User: A glutamate sits on a strand beside a helix with exposed hydrophobic side chains. That is the site on my target, a DUF6630 family protein from Riemerella anatipestifer.

Target sequence: MHNGLTFNSDWKVDYDDLSQFISEEIQQEFTIKDKEMWQIAEKIEKESDFTMLNIDTQMDSYSLFICEKSEKERILEIARKLDFPIEAHF

Starting nanobody: QVQLVESGGGLVRTGGSLRLSCAASGSISDILYAKWYRQAPGLQREWIATIFSSGRTTYASSVEGRFTGSRENEETVYLYLNNLEPEDTAVYYCEVFILSTLRTYWGQGTQVTVSS

A model of the two together, with the target as the first chain:
């Protein structure tokens, strides 16, 4: 069960919790094998119609959210225009 | 400034239906994602549905098949509650991610009461 749009964590991510968050957001079972965030995001994109983006907290932490792949570039373009720190590679 | 207004709650008998709405207003408002939640007295808030920008929807198992989320346009989403049961009694909330601000907003909640 998830609450809110983002998954928030310090640098010591609980990968079971993250796996559950991703699985609930994309409505299919998602297993984390490689614990690098860019590898997790890439696997989401490969296995689903979704991707994972990070809001840069400027700290040693994560604020992650799931969106449809088709909206990824639109979100990043608007984020850049607003100077809002959304990252696709993190 | 974005304002978020929920409506459509009410009292209904078992087996009845309601349509909840969640509308964003203010300057240009563009709901990227909407999520519906509910909270019954004494219980934790429960996620029940997500409506993505494409209109694709996902549901918690407790409501799948009975509830339908949809979007009207960039500013308004709905939750259709069908075949309601007393256990569905709760305050229903929407949370929206507004593309033009890249921020989330919560509604005030709308009460749904299902009588036997």
């Amino acid at each position: 069960m998830h609450n809110g749009l983002t998954f928030n964590s310090d640098w010591k991510v609980d990968y079971d919790d993250l796996s559950q968050f991703i699985s609930e957001e994309i409505q299919q079972e998602f297993t984390i094998k490689d614990k690098e965030m860019w590898q997790i995001a890439e696997k989401i994109e490969k296995e689903s119609d979704f991707t994972m983006l990070n809001i840069d907290t400027q700290m040693d932490s994560y604020s992650l959210f799931i969106c449809e792949k088709s909206e990824k570039e639109r979100i990043l373009e608007i984020a850049r225009k607003l100077d809002f720190p959304i990252e696709a590679h993190f | 400034q974005v304002q978020l207004v929920e409506s459509g709650g009410g009292l209904v008998r078992t087996g009845g239906s309601l349509r909840l709405s969640c509308a964003a207003s203010g300057s240009i408002s563009d709901i990227l994602y909407a999520k519906w939640y509910r909270q019954a007295p004494g219980l934790q808030r429960e996620w029940i549905a997500t409506i993505f920008s494409s209109g694709r929807t996902t549901y918690a198992s407790s409501v799948e098949g009975r509830f339908t989320g949809s979007r009207e346009n960039e500013e308004t989403v709905y939750l259709y509650l069908n075949n309601l049961e007393p256990e569905d009694t709760a305050v229903y909330y929407c949370e929206v991610f507004i593309l033009s601000t890249l921020r989330t907003y919560w509604g005030q909640g709308t009460q749904v009461t299902v009588s036997s």

How do they meet?

Expert: The structures and outcomes here are model predictions, and experiments might disagree. Numbering runs sequentially along each chain, without an antibody scheme. The binder's CDR1 and CDR2 hydrogen-bond to that glutamate, Glu68, while CDR3 lies against the target helix bearing Ile75 and Ile78. We compare each mutant with the parent, the best design so far.

User: Were the binder to carry serine 54 to glycine and arginine 56 to tryptophan, how would it fare?

Expert: Likely worse than the parent, with no reliable pose. In CDR2, Ser54 hydrogen-bonds to target Glu68, and Arg56 forms a salt bridge with target Asp49. Losing either polar side chain could matter.

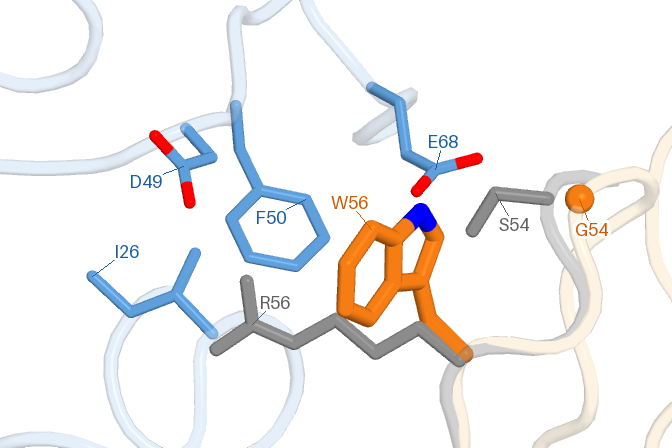
Glycine 54 and tryptophan 56 near target Asp49, Phe50 and Glu68, with old side chains gray, new ones orange and target residues blue. Only one of the repeated predictions is pictured each time, with dashes for its possible hydrogen bonds; the discussion ignores those that don't recur across predictions.

User: Tell me if phenylalanine 52 to isoleucine, serine 54 to aspartate and leucine 102 to isoleucine compromise binding.

Expert: Yes, predicted binding is badly compromised, and the placement is uncertain. The changes remove a CDR2 ring from target Phe50, bring negative charge toward target Glu68, and reshape CDR3's contact with the target's hydrophobic patch around Ile78 and Phe84. Any could contribute.

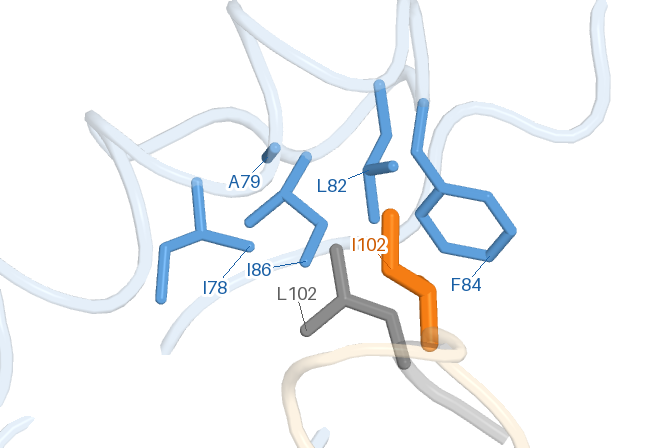
Leucine 102 to isoleucine, with target Ile78, Leu82 and Phe84.

User: True or false: leucine 32 to arginine with serine 100 to glutamate changes binding very little.

Expert: False; predicted binding deteriorates, and no convincing pose emerges. Leu32 in CDR1 rests on target Ile75, and Ser100 in CDR3 grazes target Leu82. Charges probably suit these greasy neighbours poorly.

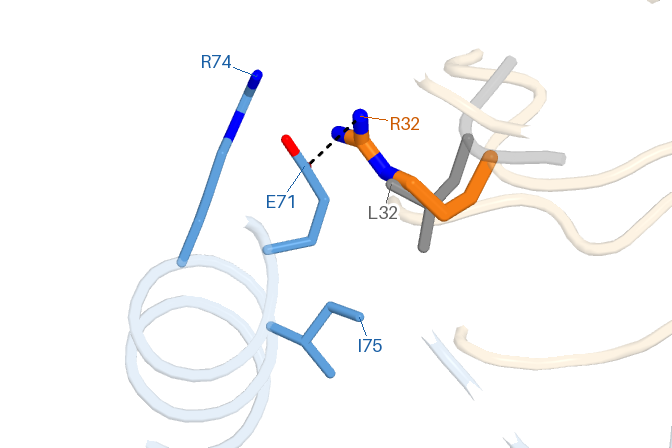
Leucine 32 to arginine, with target Glu71, Arg74 and Ile75.

User: Would serine 29 to alanine, phenylalanine 52 to tryptophan and leucine 102 to valine leave it binding any differently?

Expert: Yes, more strongly in the prediction, so this becomes the parent. Trp52 keeps the contacts with target Phe50 and Glu68 and also reaches Ile66. Val102 touches less than leucine did but retains target Phe84 and Ile86. Position 29 in CDR1 has no steady contact either way. The broader ring is a plausible cause, though it isn't tested alone.

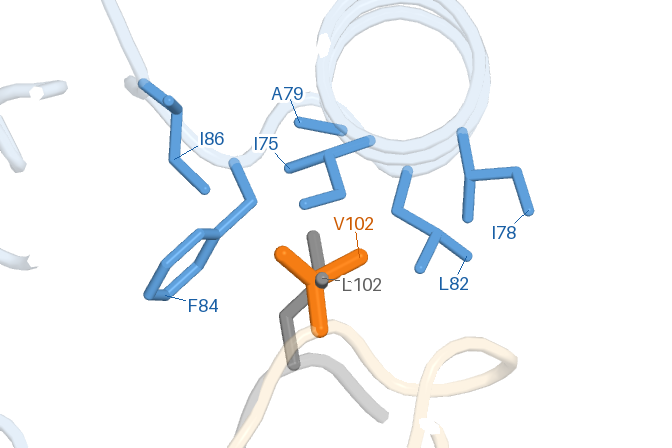
Leucine 102 to valine, with target Ile78, Phe84 and Ile86.

User: How would it fare with leucine 32 to aspartate, serine 54 to arginine and phenylalanine 97 to valine?

Expert: Likely far worse than the parent, with no dependable pose. Aspartate puts a negative charge where Leu32 meets target Glu71 and Ile75, arginine displaces the serine bonded to target Glu68, and valine shrinks CDR3's contact with target Phe65. Their effects can't be separated.

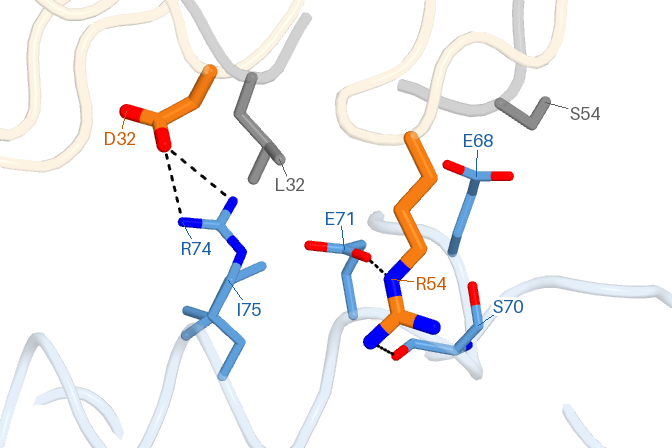
Arginine 54 and aspartate 32, with target Glu68, Glu71 and Ile75.

User: Tell me if tryptophan 52 to alanine and valine 102 to leucine compromise binding.

Expert: Yes, severely, according to the model, which finds no trustworthy pose. The starting binder accommodates Leu102, so suspicion falls on Ala52, which is too small to cover target Phe50, Ile66 and Glu68.

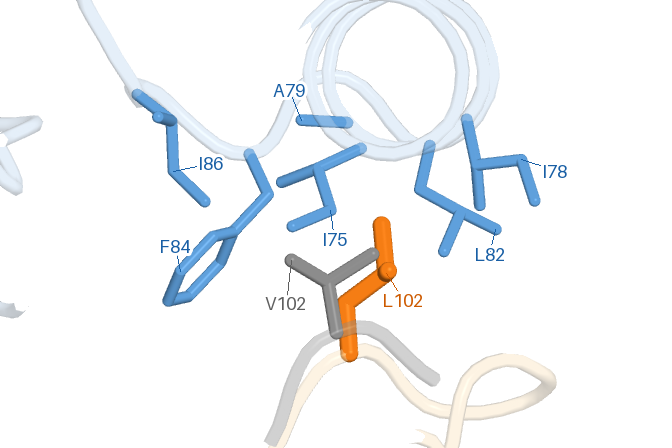
Valine 102 to leucine, with target Ile78, Phe84 and Ile86.

User: True or false: serine 54 to lysine with tyrosine 59 to glutamine makes little difference.

Expert: False; predicted binding improves greatly, and both changes carry forward. Lys54 gives up serine's bonds to target Glu68 and only brushes Glu71. Gln59 in CDR2 skims target Gln27, as tyrosine did. Elsewhere, the binder's Tyr33 gains a hydrogen bond to the Glu68 side chain, and its Phe97 reaches target Ile75. Positive charge may suit this acidic corner, but the changed residues' own contacts don't explain so large a gain.

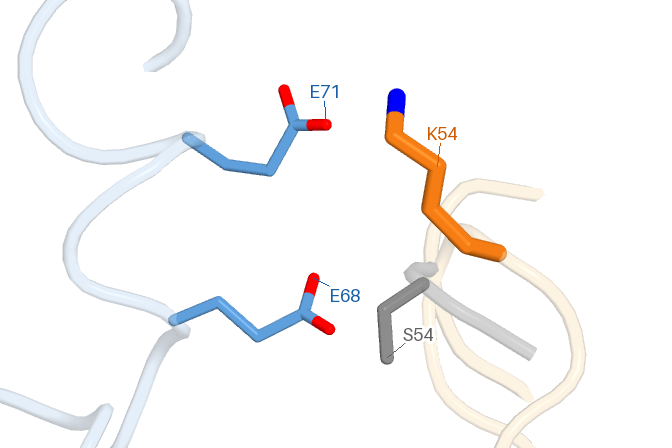
Serine 54 to lysine, with target Glu68 and Glu71.

User: Would leucine 32 to tryptophan and arginine 103 to isoleucine alter binding?

Expert: Yes, it is expected to be much weaker. Trp32 keeps target Ile75 and reaches Ile78 but leaves Glu71, while the neighbouring binder Tyr33 loses its bond to the target Glu68 side chain. In CDR3, Ile103 drops arginine's contact with target Phe84. The bulky ring may displace CDR1, though either change could be responsible.

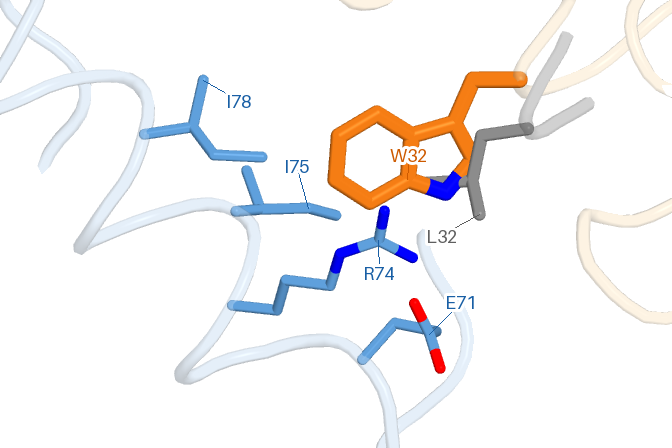
Leucine 32 to tryptophan, with target Glu71, Ile75 and Ile78.

User: Were it to carry tyrosine 33 to arginine and glutamine 59 to tyrosine, how would it do?

Expert: Likely far worse than the parent. Tyr33 lies against target Cys67 and hydrogen-bonds to Glu68. Arginine turns instead to target Leu5 and forms a salt bridge with Glu25, apparently a poor exchange. Tyr59 still just grazes target Gln27, but it undoes part of the previous improvement and may share the blame.

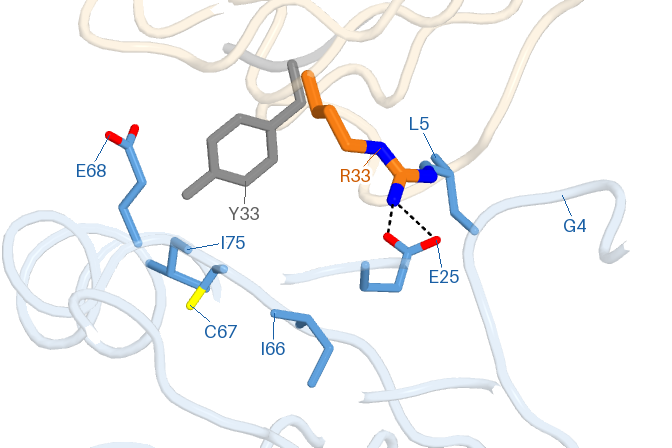
Tyrosine 33 to arginine, with target Leu5, Glu25, Cys67 and Glu68.

User: Tell me if leucine 32 to histidine and serine 100 to tryptophan compromise binding.

Expert: Yes, predicted binding falls sharply, leaving the pose unresolved. Histidine is a more polar partner for target Ile75, and tryptophan may crowd the spot where Ser100 skims target Ile78 and Leu82.

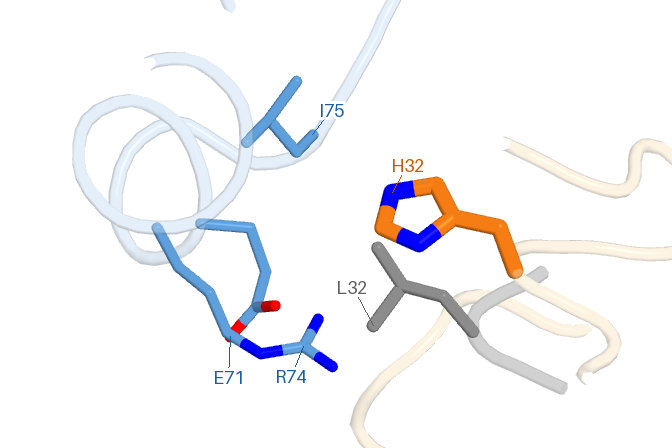
Leucine 32 to histidine, with target Glu71, Arg74 and Ile75.

User: True or false: tryptophan 52 to lysine with leucine 99 to tyrosine leaves binding much the same.

Expert: False; modelled binding deteriorates greatly, with no clear placement. Lysine lacks a flat face for target Phe50, and tyrosine may be too big where CDR3's Leu99 fits against target Ile75 and Ile78.

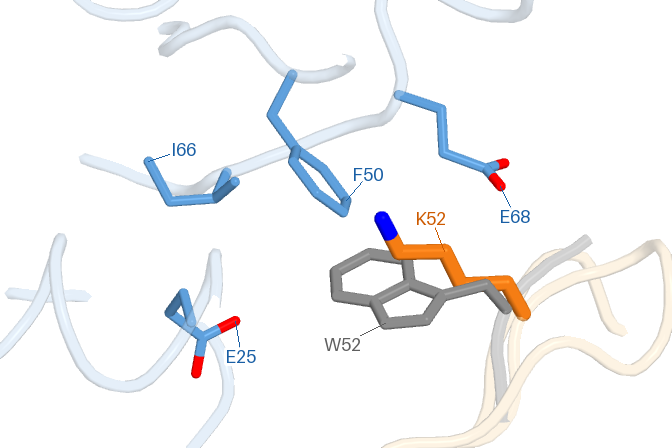
Tryptophan 52 to lysine, with target Phe50, Ile66 and Glu68.

User: Would it bind any differently with tyrosine 33 to glutamate and serine 100 to threonine?

Expert: Yes, more weakly, by prediction. Glu33 still touches target Cys67 but loses tyrosine's bonds to Glu68, whose charge may repel it. Thr100 stays peripheral, now brushing target Phe84, so position 33 seems the likelier cause.

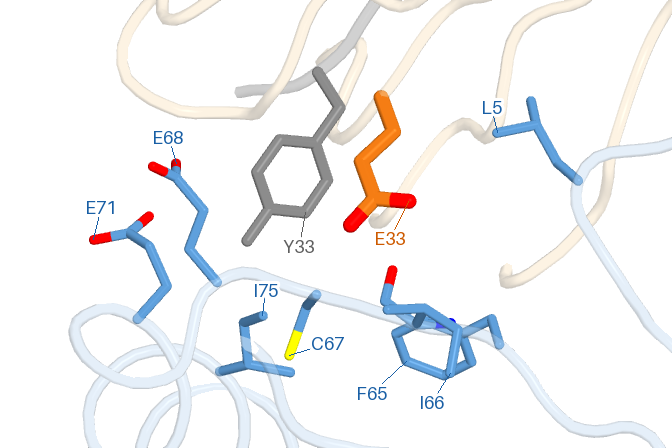
Tyrosine 33 to glutamate, with target Cys67 and Glu68.

User: How would tryptophan 52 to methionine and valine 102 to tryptophan fare?

Expert: Likely far worse than the parent. Met52 still meets target Phe50 and Glu68, without a ring. Trp102 keeps target Phe84 and Ile86 but trades Ile78 and Ala79 for Ile75. Some binder contacts with target Gly4 and Leu5 also disappear, suggesting that extra bulk may shift the fit.

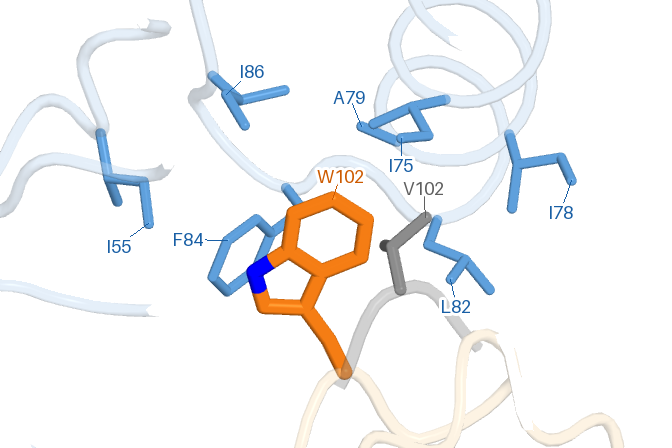
Valine 102 to tryptophan, with target Ile75, Ile78, Phe84 and Ile86.

User: Tell me if tyrosine 33 to glycine, leucine 99 to phenylalanine and threonine 104 to arginine compromise binding.

Expert: Yes, heavily in the prediction, and no pose is well supported. Glycine removes the side chain that holds target Glu68, phenylalanine adds bulk against target Ile75 and Ile78, and arginine puts charge where CDR3 meets target Leu5. Each is a plausible liability.

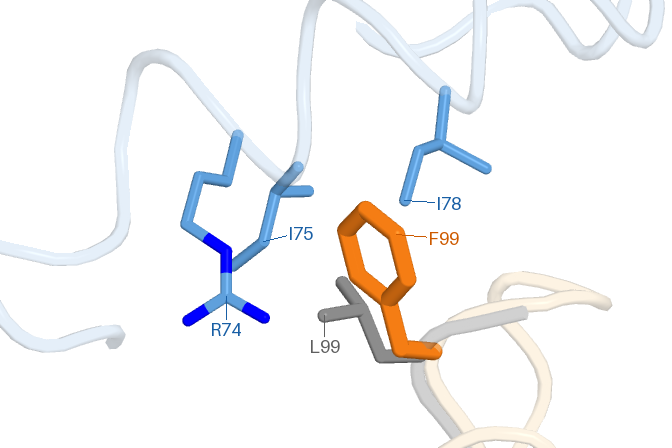
Leucine 99 to phenylalanine, with target Arg74, Ile75 and Ile78.

User: True or false: tryptophan 52 to isoleucine, serine 53 to asparagine and arginine 103 to aspartate have little effect.

Expert: False; computed binding is far poorer, and the binder docks differently. Trp52's packing on target Phe50 and Ser53's hydrogen bonds to target Glu68 and Glu71 give way to glancing contacts around target Ile55. Asp103 leaves target Phe84 for a salt bridge with Arg74, which apparently can't make up for the lost CDR2 contacts.

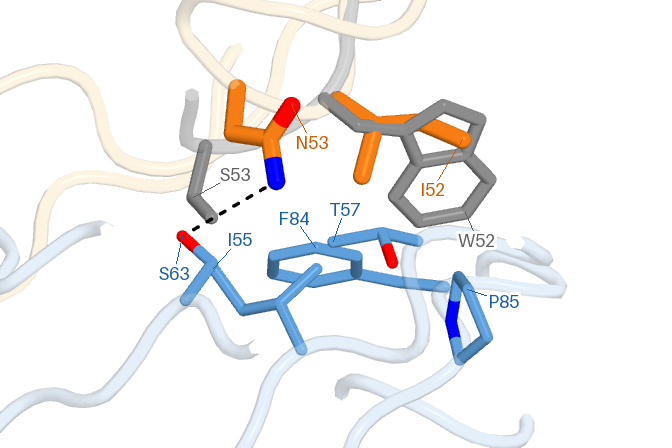
Isoleucine 52 and asparagine 53, with target Ile55, Thr57, Ser63 and Phe84.

User: Would threonine 58 to aspartate and threonine 104 to isoleucine make it bind differently?

Expert: Yes, more strongly in the model, and both changes are kept. Asp58 in CDR2 still lies against target Gln27, and Ile104 against target Leu5. The binder's Phe97 trades target Leu5 for Phe65, and its Arg56 loses the salt bridge to target Asp49. Isoleucine may be a better hydrophobic match for Leu5, but the contacts don't settle which change helps.

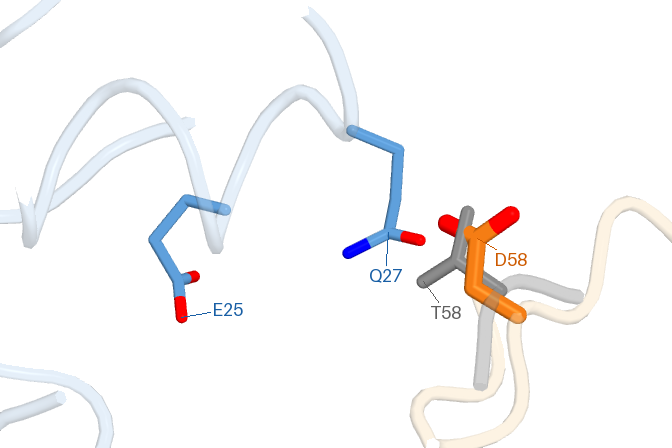
Threonine 58 to aspartate, with target Glu25 and Gln27.

User: Which design is best overall, and what does this target want?

Expert: That last mutant, which is predicted to bind far better than the start and has a confidently modelled interface. It carries Ala29, Trp52, Lys54, Asp58, Gln59, Val102 and Ile104.

Final sequence: QVQLVESGGGLVRTGGSLRLSCAASGSIADILYAKWYRQAPGLQREWIATIWSKGRTDQASSVEGRFTGSRENEETVYLYLNNLEPEDTAVYYCEVFILSTVRIYWGQGTQVTVSS

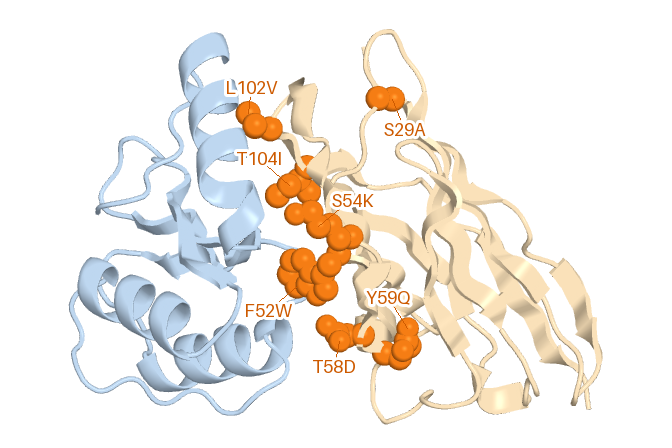
The final complex, target pale blue and binder pale orange, with side chains that differ from the start as orange spheres.

The predictions favor hydrogen bonds to target Glu68 from the binder's Tyr33 and Ser53, with an aromatic at 52, tryptophan in the best design, covering target Phe50. Beside them, binder Lys54 ends up in a salt bridge with target Glu71.

Along the target's hydrophobic stretch from Ile75 to Ile86, they favor modest aliphatic side chains at binder positions 32, 99 and 102, with Phe97 spanning target Phe65 and Ile75. The binder's Lys35, Tyr37, Glu95 and Ile104 hold the target's N-terminal loop, with Lys35 also pairing with target Glu25.

They disfavor designs that lose the ring at 33 or 52, put charge at 32, or put large aromatics at 32, 99, 100 or 102. Since every mutant combines changes, these preferences are inferences, and a new salt bridge is no guarantee of better predicted binding.